# Design review: a nanobody against a PIN family toxin

The target was a putative toxin-antitoxin system toxin component of the PIN family, from Persicitalea jodogahamensis.

Target sequence: MVIILDTNVLLSALFFKSGLSAAVLNYAILGNEPITSEWLLTEFHTKLNSPAFRKKNRNYHFDEETISRITDFTRHAFKLLTPDNPLPTLCRDPDDNNVLQLAEYGQAHYLITGDKDLLILKNFGSCQIVSPRSFAQLVGIIQ

Starting nanobody, numbered sequentially along the chain: QVQLQESGGGLVQAGGSLRLSCAASGNTSSIFAMGWYRQAPGKEREFVAAINFLDITFYADSVKGRFTISRDNAKNTVYLQMNSLKPEDTAVYYCASGSRRYWGQGTQVTVSS

Predicted starting complex, target first:
Amino acid sequence: MVIILDTNVLLSALFFKSGLSAAVLNYAILGNEPITSEWLLTEFHTKLNSPAFRKKNRNYHFDEETISRITDFTRHAFKLLTPDNPLPTLCRDPDDNNVLQLAEYGQAHYLITGDKDLLILKNFGSCQIVSPRSFAQLVGIIQ
Amino acid sequence: QVQLQESGGGLVQAGGSLRLSCAASGNTSSIFAMGWYRQAPGKEREFVAAINFLDITFYADSVKGRFTISRDNAKNTVYLQMNSLKPEDTAVYYCASGSRRYWGQGTQVTVSS
């Protein structure tokens, strides 16, 4: 399956080791095709390196080796696409519309997000928009 | 390219245990997760367990508390310790790494009642 993880799901997966997002990430990178864009990668790395994020999550290890391994992961485990289709206008937040652009361009089967503005759409074309919990139930990770 | 070699399958009585191994070779520097899927006759291949490059593990609900995934310090081999085996665990178990191209040949696990 072609899968998009939004920035907050990916951050949660990498830093809440026993969390549901971590299970979803493991599933997505094992036997599936996770996709991204330069815009989404930039958003992820900006948030990862922000003082606010690091302070809020200080119970996690943030040494240079771990950050380097995460950077290597995000650059190599995802198929990087460069969307050139029109930007959708369905969401108030322009950042959410960039994720929908990727979903359309990449013919994603799933967009996995906790963002309510995306979740209320339920789908975008053939792409299903689901929470980490709903996705985990769908693929049999949880009941 | 990555090559995966499973071992440790076999026939076991219900309530018994098996330990599966999967050794990776080749371009292992780009392996970010390894795990196990299984396929019973006439059924779709289903997820069993995974471990990633940060040692984060996850299990299908059907195997939680009975199966344990781990890897060695070299990070090129993963293990699946299967305890309290049931007849419904009978399947071919496949080791997997990365996106859809890297599957082992499978190892048969048969649990007799």

All structures, and all verdicts on whether a mutation helped, hurt or left binding alone, were computed rather than measured.

1. The binder mutations F32->N in CDR1 and N52->Q in CDR2 greatly reduced predicted binding relative to the start. F32 had lain against the target helix bearing D72, F73, H76 and A77, while N52 hydrogen-bonded to target N26. The variant could not be placed reliably, so either lost hydrophobic cover or a disturbed hydrogen bond could have been responsible.

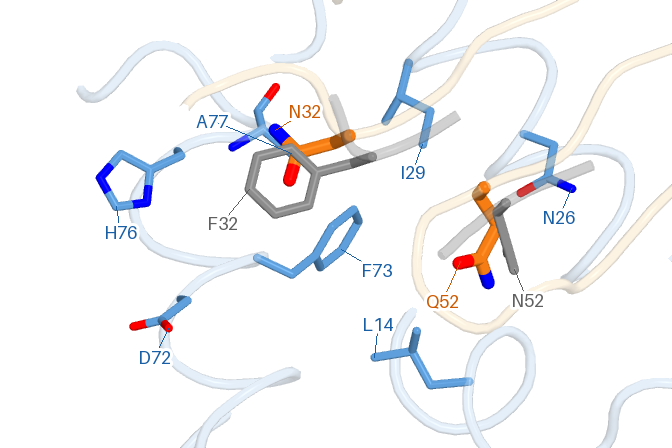
F32->N and N52->Q near target N26, D72, F73 and H76, with old side chains gray, new ones orange and target residues blue. Throughout, dashed lines are the polar contacts of just the one model drawn; the description keeps to bonds found in a majority of the models.

2. With G35->W, F53->Y and I56->L, predicted binding fell sharply and no dependable pose emerged. Binder G35 had grazed target L30, F53 had nestled among target L14, R69, I70 and F73, and I56 had touched target K17. Tryptophan may have been too bulky for a glycine site, but its effect was not isolated.

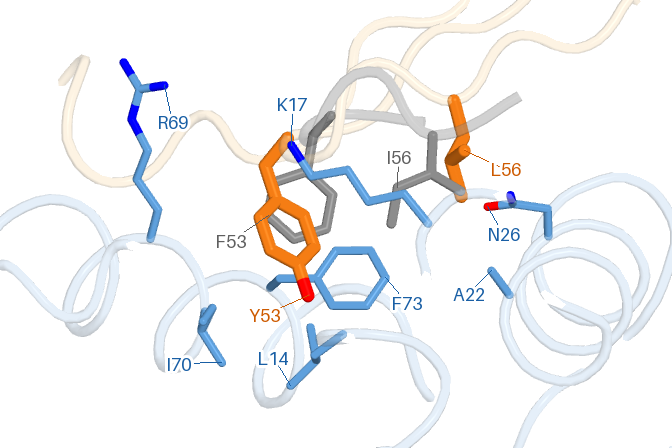
F53->Y and I56->L beside target L14, K17, R69 and F73.

3. F53->W with Y59->W reduced predicted binding and left the pose uncertain. Binder Y59 had only brushed target I141, so the larger ring at 53, beside target I70 and F73, seemed the likelier cause.

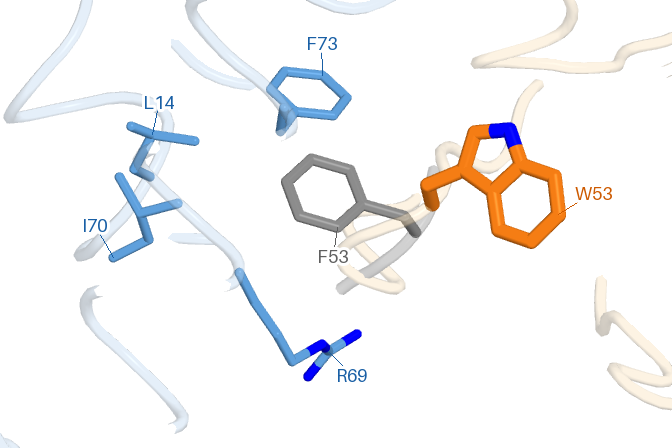
F53->W among target L14, R69, I70 and F73.

4. G35->S and the CDR3 mutation S99->N brought a large reduction in predicted binding. Both original residues had sat at the edge of contact, G35 by target L30 and S99 by target I29, G31 and N32. No reliable complex was obtained, and such faint contacts did not explain the loss.

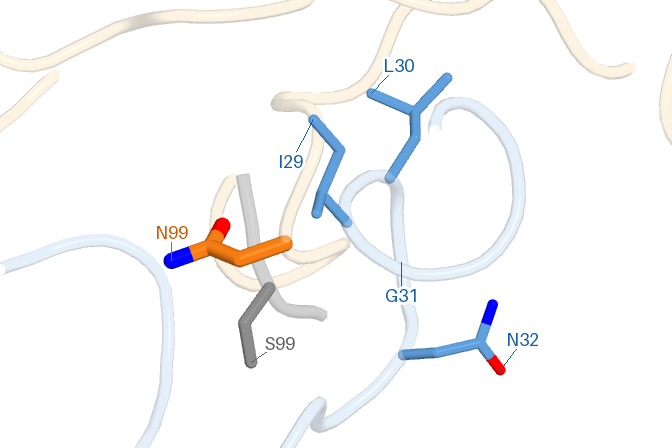
S99->N laid onto the earlier pose, near target I29, G31 and N32.

5. Pairing F53->Y with I56->T reduced predicted binding, again without a trustworthy pose. Each mutation put a hydroxyl on a nonpolar side chain, one facing target I70 and F73, the other by target K17. Burying those groups without partners may have been costly.

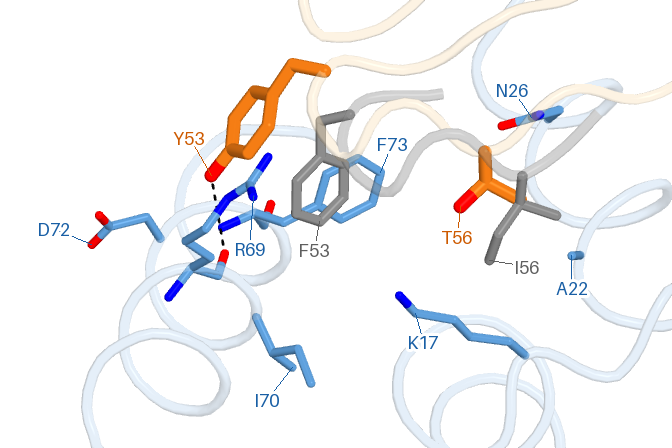
F53->Y and I56->T near target K17, N26, I70 and F73.

6. Predicted binding was reduced by G35->E with I56->V. The nanobody docked differently, and E35 found no lasting partner. V56 met target F15, F16 and Y60, giving up the K17 contact and the backbone hydrogen bond to target N26. A charge near the nonpolar target L30 might have disfavored the original arrangement.

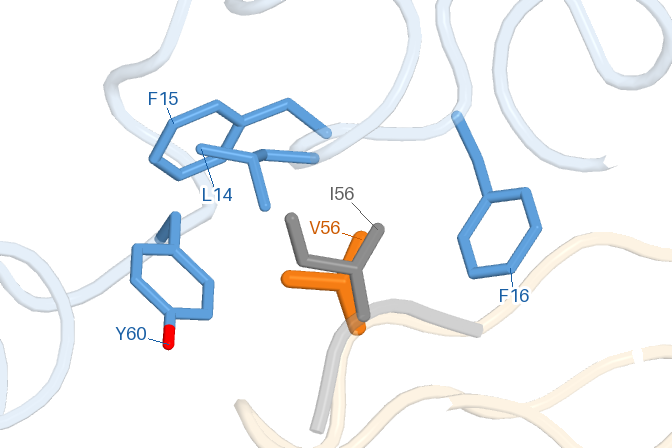
I56->V with target L14, F15, F16 and Y60, the old binder laid onto the new pose.

7. A33->K together with S99->N greatly reduced predicted binding, and the binder's position was unresolved. The methyl group of binder A33 had rested against target I29, a nonpolar spot that probably suited a long, charged lysine poorly. S99->N had also featured in round 4 and remained a suspect.

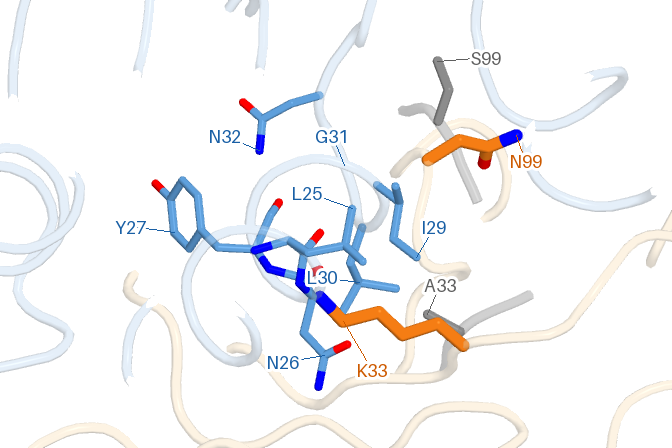
A33->K and S99->N laid onto the earlier pose, around target N26, I29, L30 and G31.

8. F32->R with F53->T left predicted binding essentially unchanged, and the start remained the running best. R32 kept the contacts with target F73, H76 and A77, adding a salt bridge to D72 and a hydrogen bond to H76. T53 retained only the backbone hydrogen bond to target R69, while binder N52 gained contact with F73, and L54 with both. Gains and losses may have cancelled, but a ring at 53 was evidently dispensable in this setting.

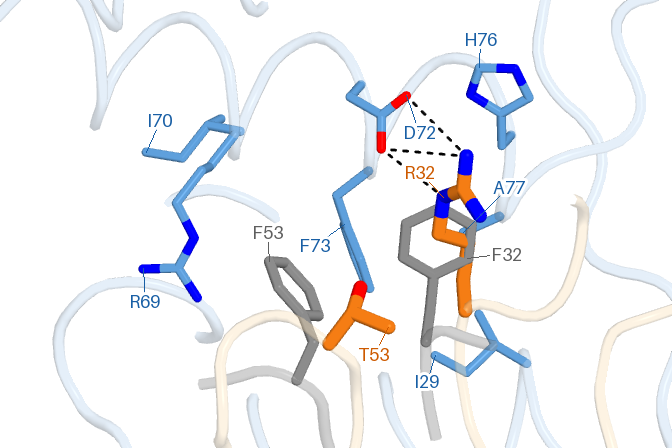
F32->R and F53->T against target R69, D72, F73 and H76.

9. The combination G35->A, Y59->W and S97->R reduced predicted binding. A35 now pressed against target L30, R97 merely grazed it, and W59 made no steady contact. Meanwhile binder Y37, F47 and N52 lost their packing against target L30, Y27 and N26, respectively. Even an added methyl at 35 may have pushed the surfaces apart.

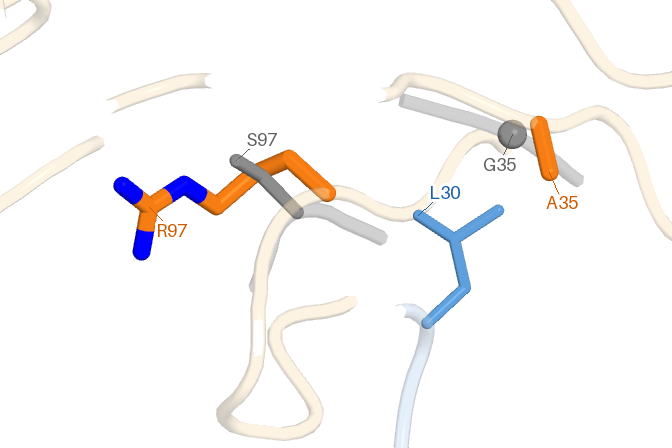
G35->A and S97->R beside target L30.

10. A33->K with I56->E left predicted binding greatly reduced, with no credible pose. Both mutations put charges where nonpolar side chains had served, at target I29 and K17. Glutamate might in principle have paired with K17, but any such benefit did not rescue this variant.

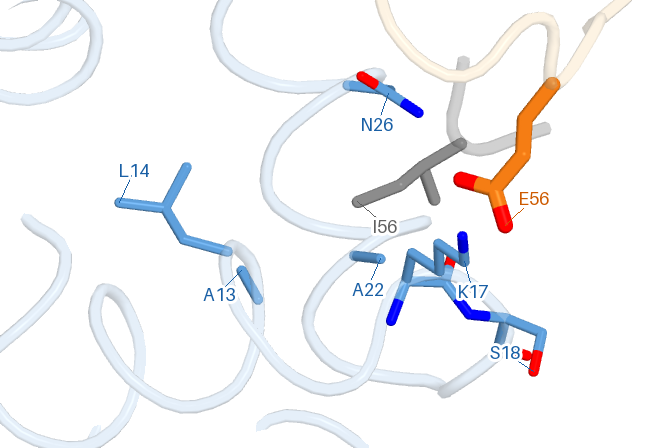
I56->E near target L14, K17, A22 and N26.

11. F53->P and T57->D cut predicted binding severely, and the complex could not be modelled with confidence. Proline removed the ring lying against target I70 and F73, while aspartate added charge where binder T57 had skimmed target N26. Since threonine had been tolerated at 53, proline's constraint on the backbone was a plausible culprit.

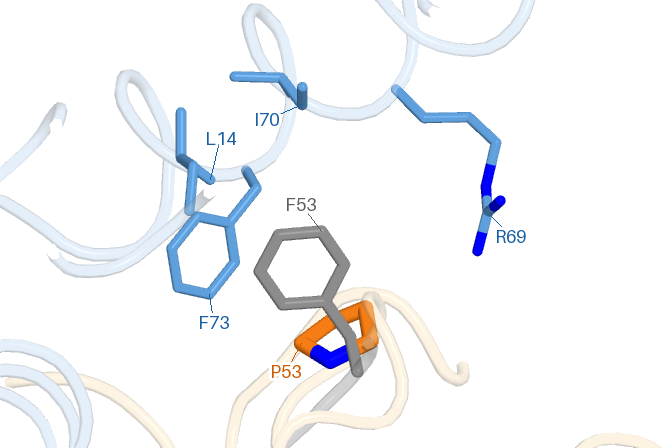
F53->P with target L14, R69, I70 and F73.

12. A large reduction in predicted binding followed A50->Y with F53->L. Binder A50 had sat directly against target N26, probably leaving little room for tyrosine, whereas leucine kept position 53 hydrophobic. Without a settled pose, crowding at 50 remained an inference.

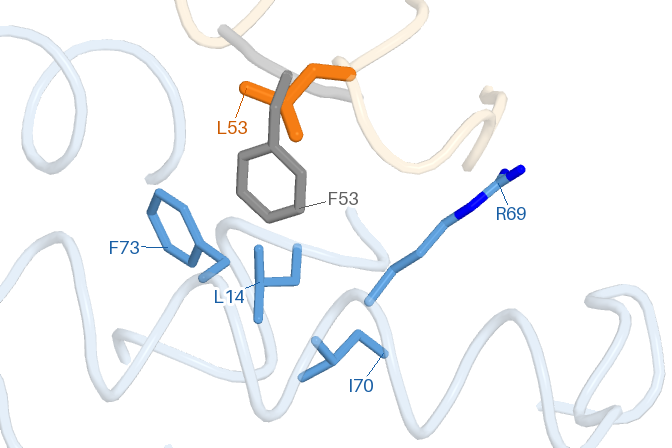
F53->L facing target L14, R69, I70 and F73.

13. I56->F with F58->G greatly improved predicted binding, and this variant became the running best. F56 kept the backbone hydrogen bond to target N26 and extended its reach from K17 to target L14, F15, F16 and A22. G58 gave up the old ring's contacts with target A23 and I141, only skimming A23 and N26. Removing one ring may have let CDR2 settle while the other covered more surface, though neither mutation was tested alone.

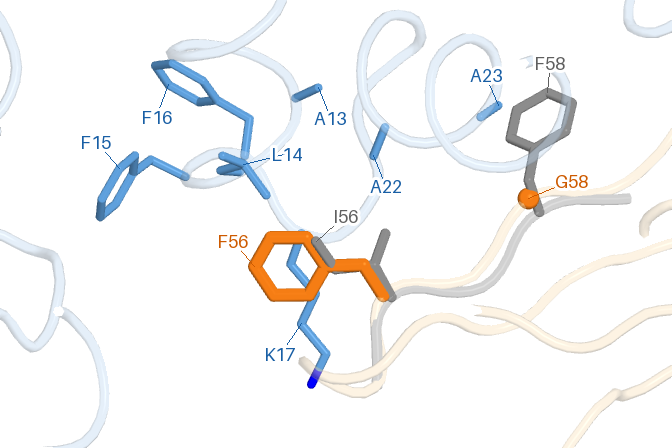
I56->F and F58->G near target L14, F16, K17, A22 and A23.

14. Against the new running best, A33->S with F56->L greatly reduced predicted binding and gave no reliable placement. Serine brought a hydroxyl to the nonpolar contact with target I29. Leucine replaced the ring spanning target L14 to K17, and may have fitted that surface poorly.

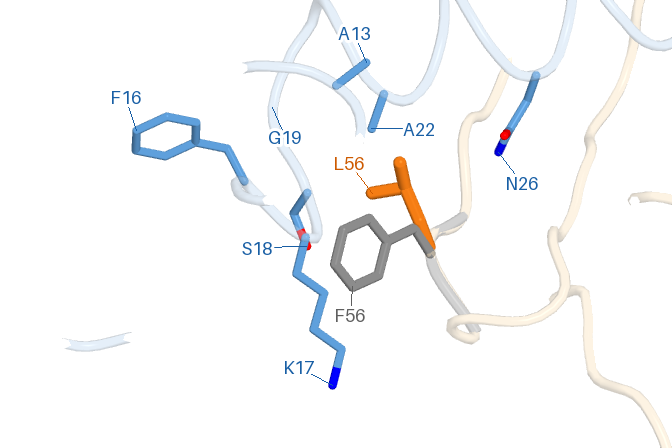
F56->L laid onto the earlier pose, near target F16, K17, A22 and N26.

15. Predicted binding was again greatly reduced with N52->G, F56->L and G58->R. These removed the side chain that hydrogen-bonded to target N26, took away the ring at 56 and restored bulk near target A23. The pose was indeterminate, and any of them could have contributed.

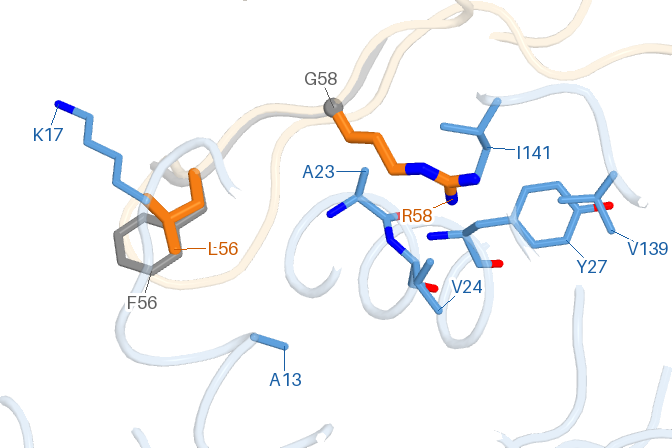
F56->L and G58->R laid onto the earlier pose, near target K17, A23, Y27 and I141.

16. T57->P with R100->G improved predicted binding, and both were carried forward. P57 leaned on target K17, which threonine had only grazed. R100 had held no steady contact in the running best, whereas G100 formed a backbone-to-backbone hydrogen bond with target L30, as did binder S99. Binder F47 gained contact with L30 and A50 a backbone bond to target N26, while Y37 and G98 lost their hydrogen bonds to target L30 and G31. Glycine's flexibility may have allowed CDR3 to rearrange.

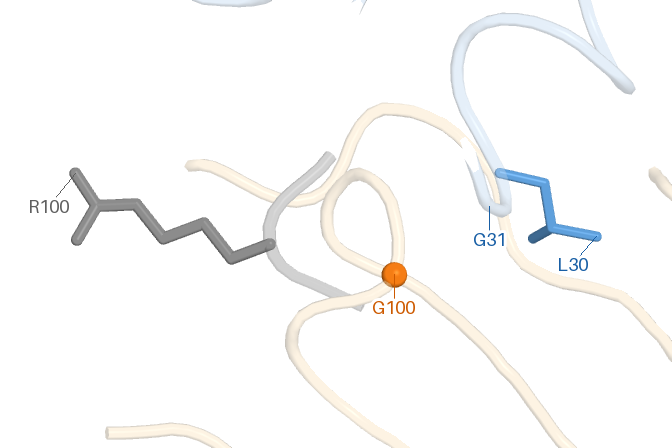
R100->G beside target L30 and G31, the old binder laid onto the new pose.

17. F32->R, F56->I and S99->R together improved predicted binding, giving a new running best. R32 repeated its salt bridge to target D72 and hydrogen bond to H76. R99 kept a backbone bond to target I29, lost the one to L30, and reached target P34 and the backbone of H76. The restored I56 covered less surface but held target L14 and N26. Binder F53 withdrew from target L14, R69 and I70, as L54 gained contact with R69. The arginines plausibly outweighed these losses.

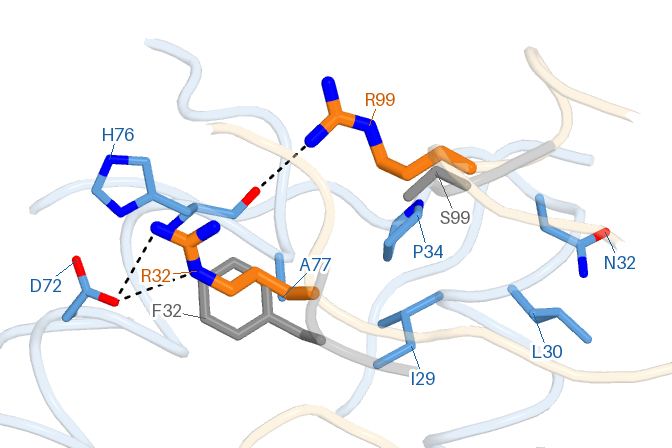
S99->R and F32->R with target I29, P34, D72 and H76.

18. A33->V with A50->V reduced predicted binding and was not kept. V33 spread from target I29 to N26 and L30, and binder R99 and R101 gained contacts. However, position 50 lost its backbone hydrogen bond to target N26, R99 lost its own to I29, and binder L54 and I56 left target L14. The branched side chains probably held the binder off the helix.

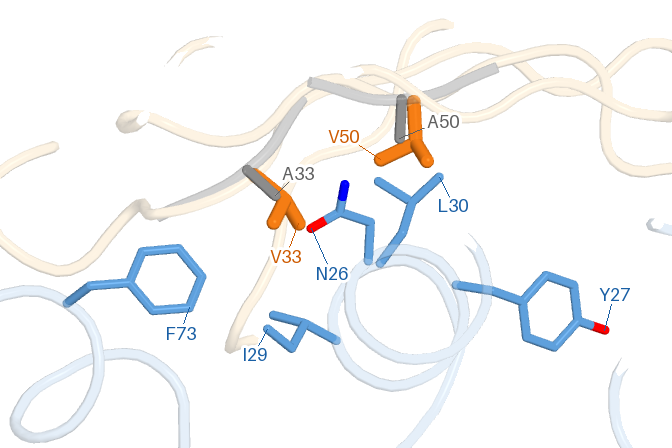
A33->V and A50->V near target N26, I29 and L30.

The best design came from round 17. It carried F32->R, T57->P, F58->G, S99->R and R100->G, had a confidently modelled interface, and showed greatly improved predicted binding over the start.

Final sequence: QVQLQESGGGLVQAGGSLRLSCAASGNTSSIRAMGWYRQAPGKEREFVAAINFLDIPGYADSVKGRFTISRDNAKNTVYLQMNSLKPEDTAVYYCASGRGRYWGQGTQVTVSS

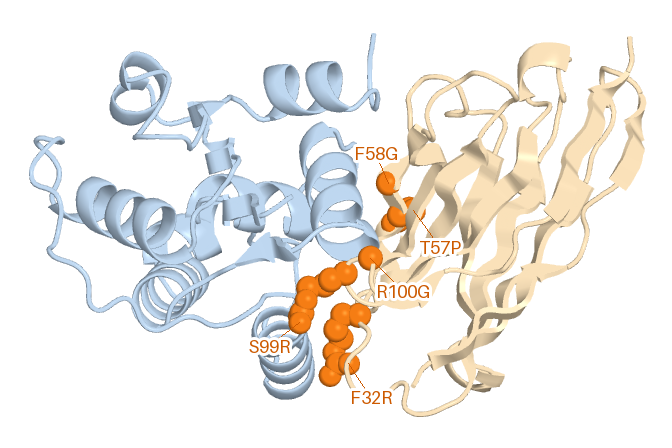
The final complex, with the target pale blue, the binder pale orange and side chains differing from the start as orange spheres.

The predictions favored a close fit to the target helix carrying N26, I29 and L30. That meant alanine at binder positions 33 and 50, glycine at 35, aromatic Y37 and F47 against L30, and N52 bonding to N26. Backbone hydrogen bonds mattered throughout: binder A50 and I56 to N26, R99 to I29, G100 to L30, and D61 to target I141.

On the target helix from R69 to A77, the predictions favored nonpolar cover with matching charges. Binder R32 paired with D72 and D55 with R69, while L54 covered I70 and F73. Position 56, by target L14, worked with isoleucine or phenylalanine, and the best design combined it with P57 and G58.

The predictions disfavored variants with added bulk or polarity at binder 33, 35 or 50, with leucine, valine, threonine or glutamate at 56, or with asparagine at 99. At 53, only threonine was tolerated as a replacement, alongside R32. Because mutations always came in groups, these preferences rested on combinations and were not established one residue at a time.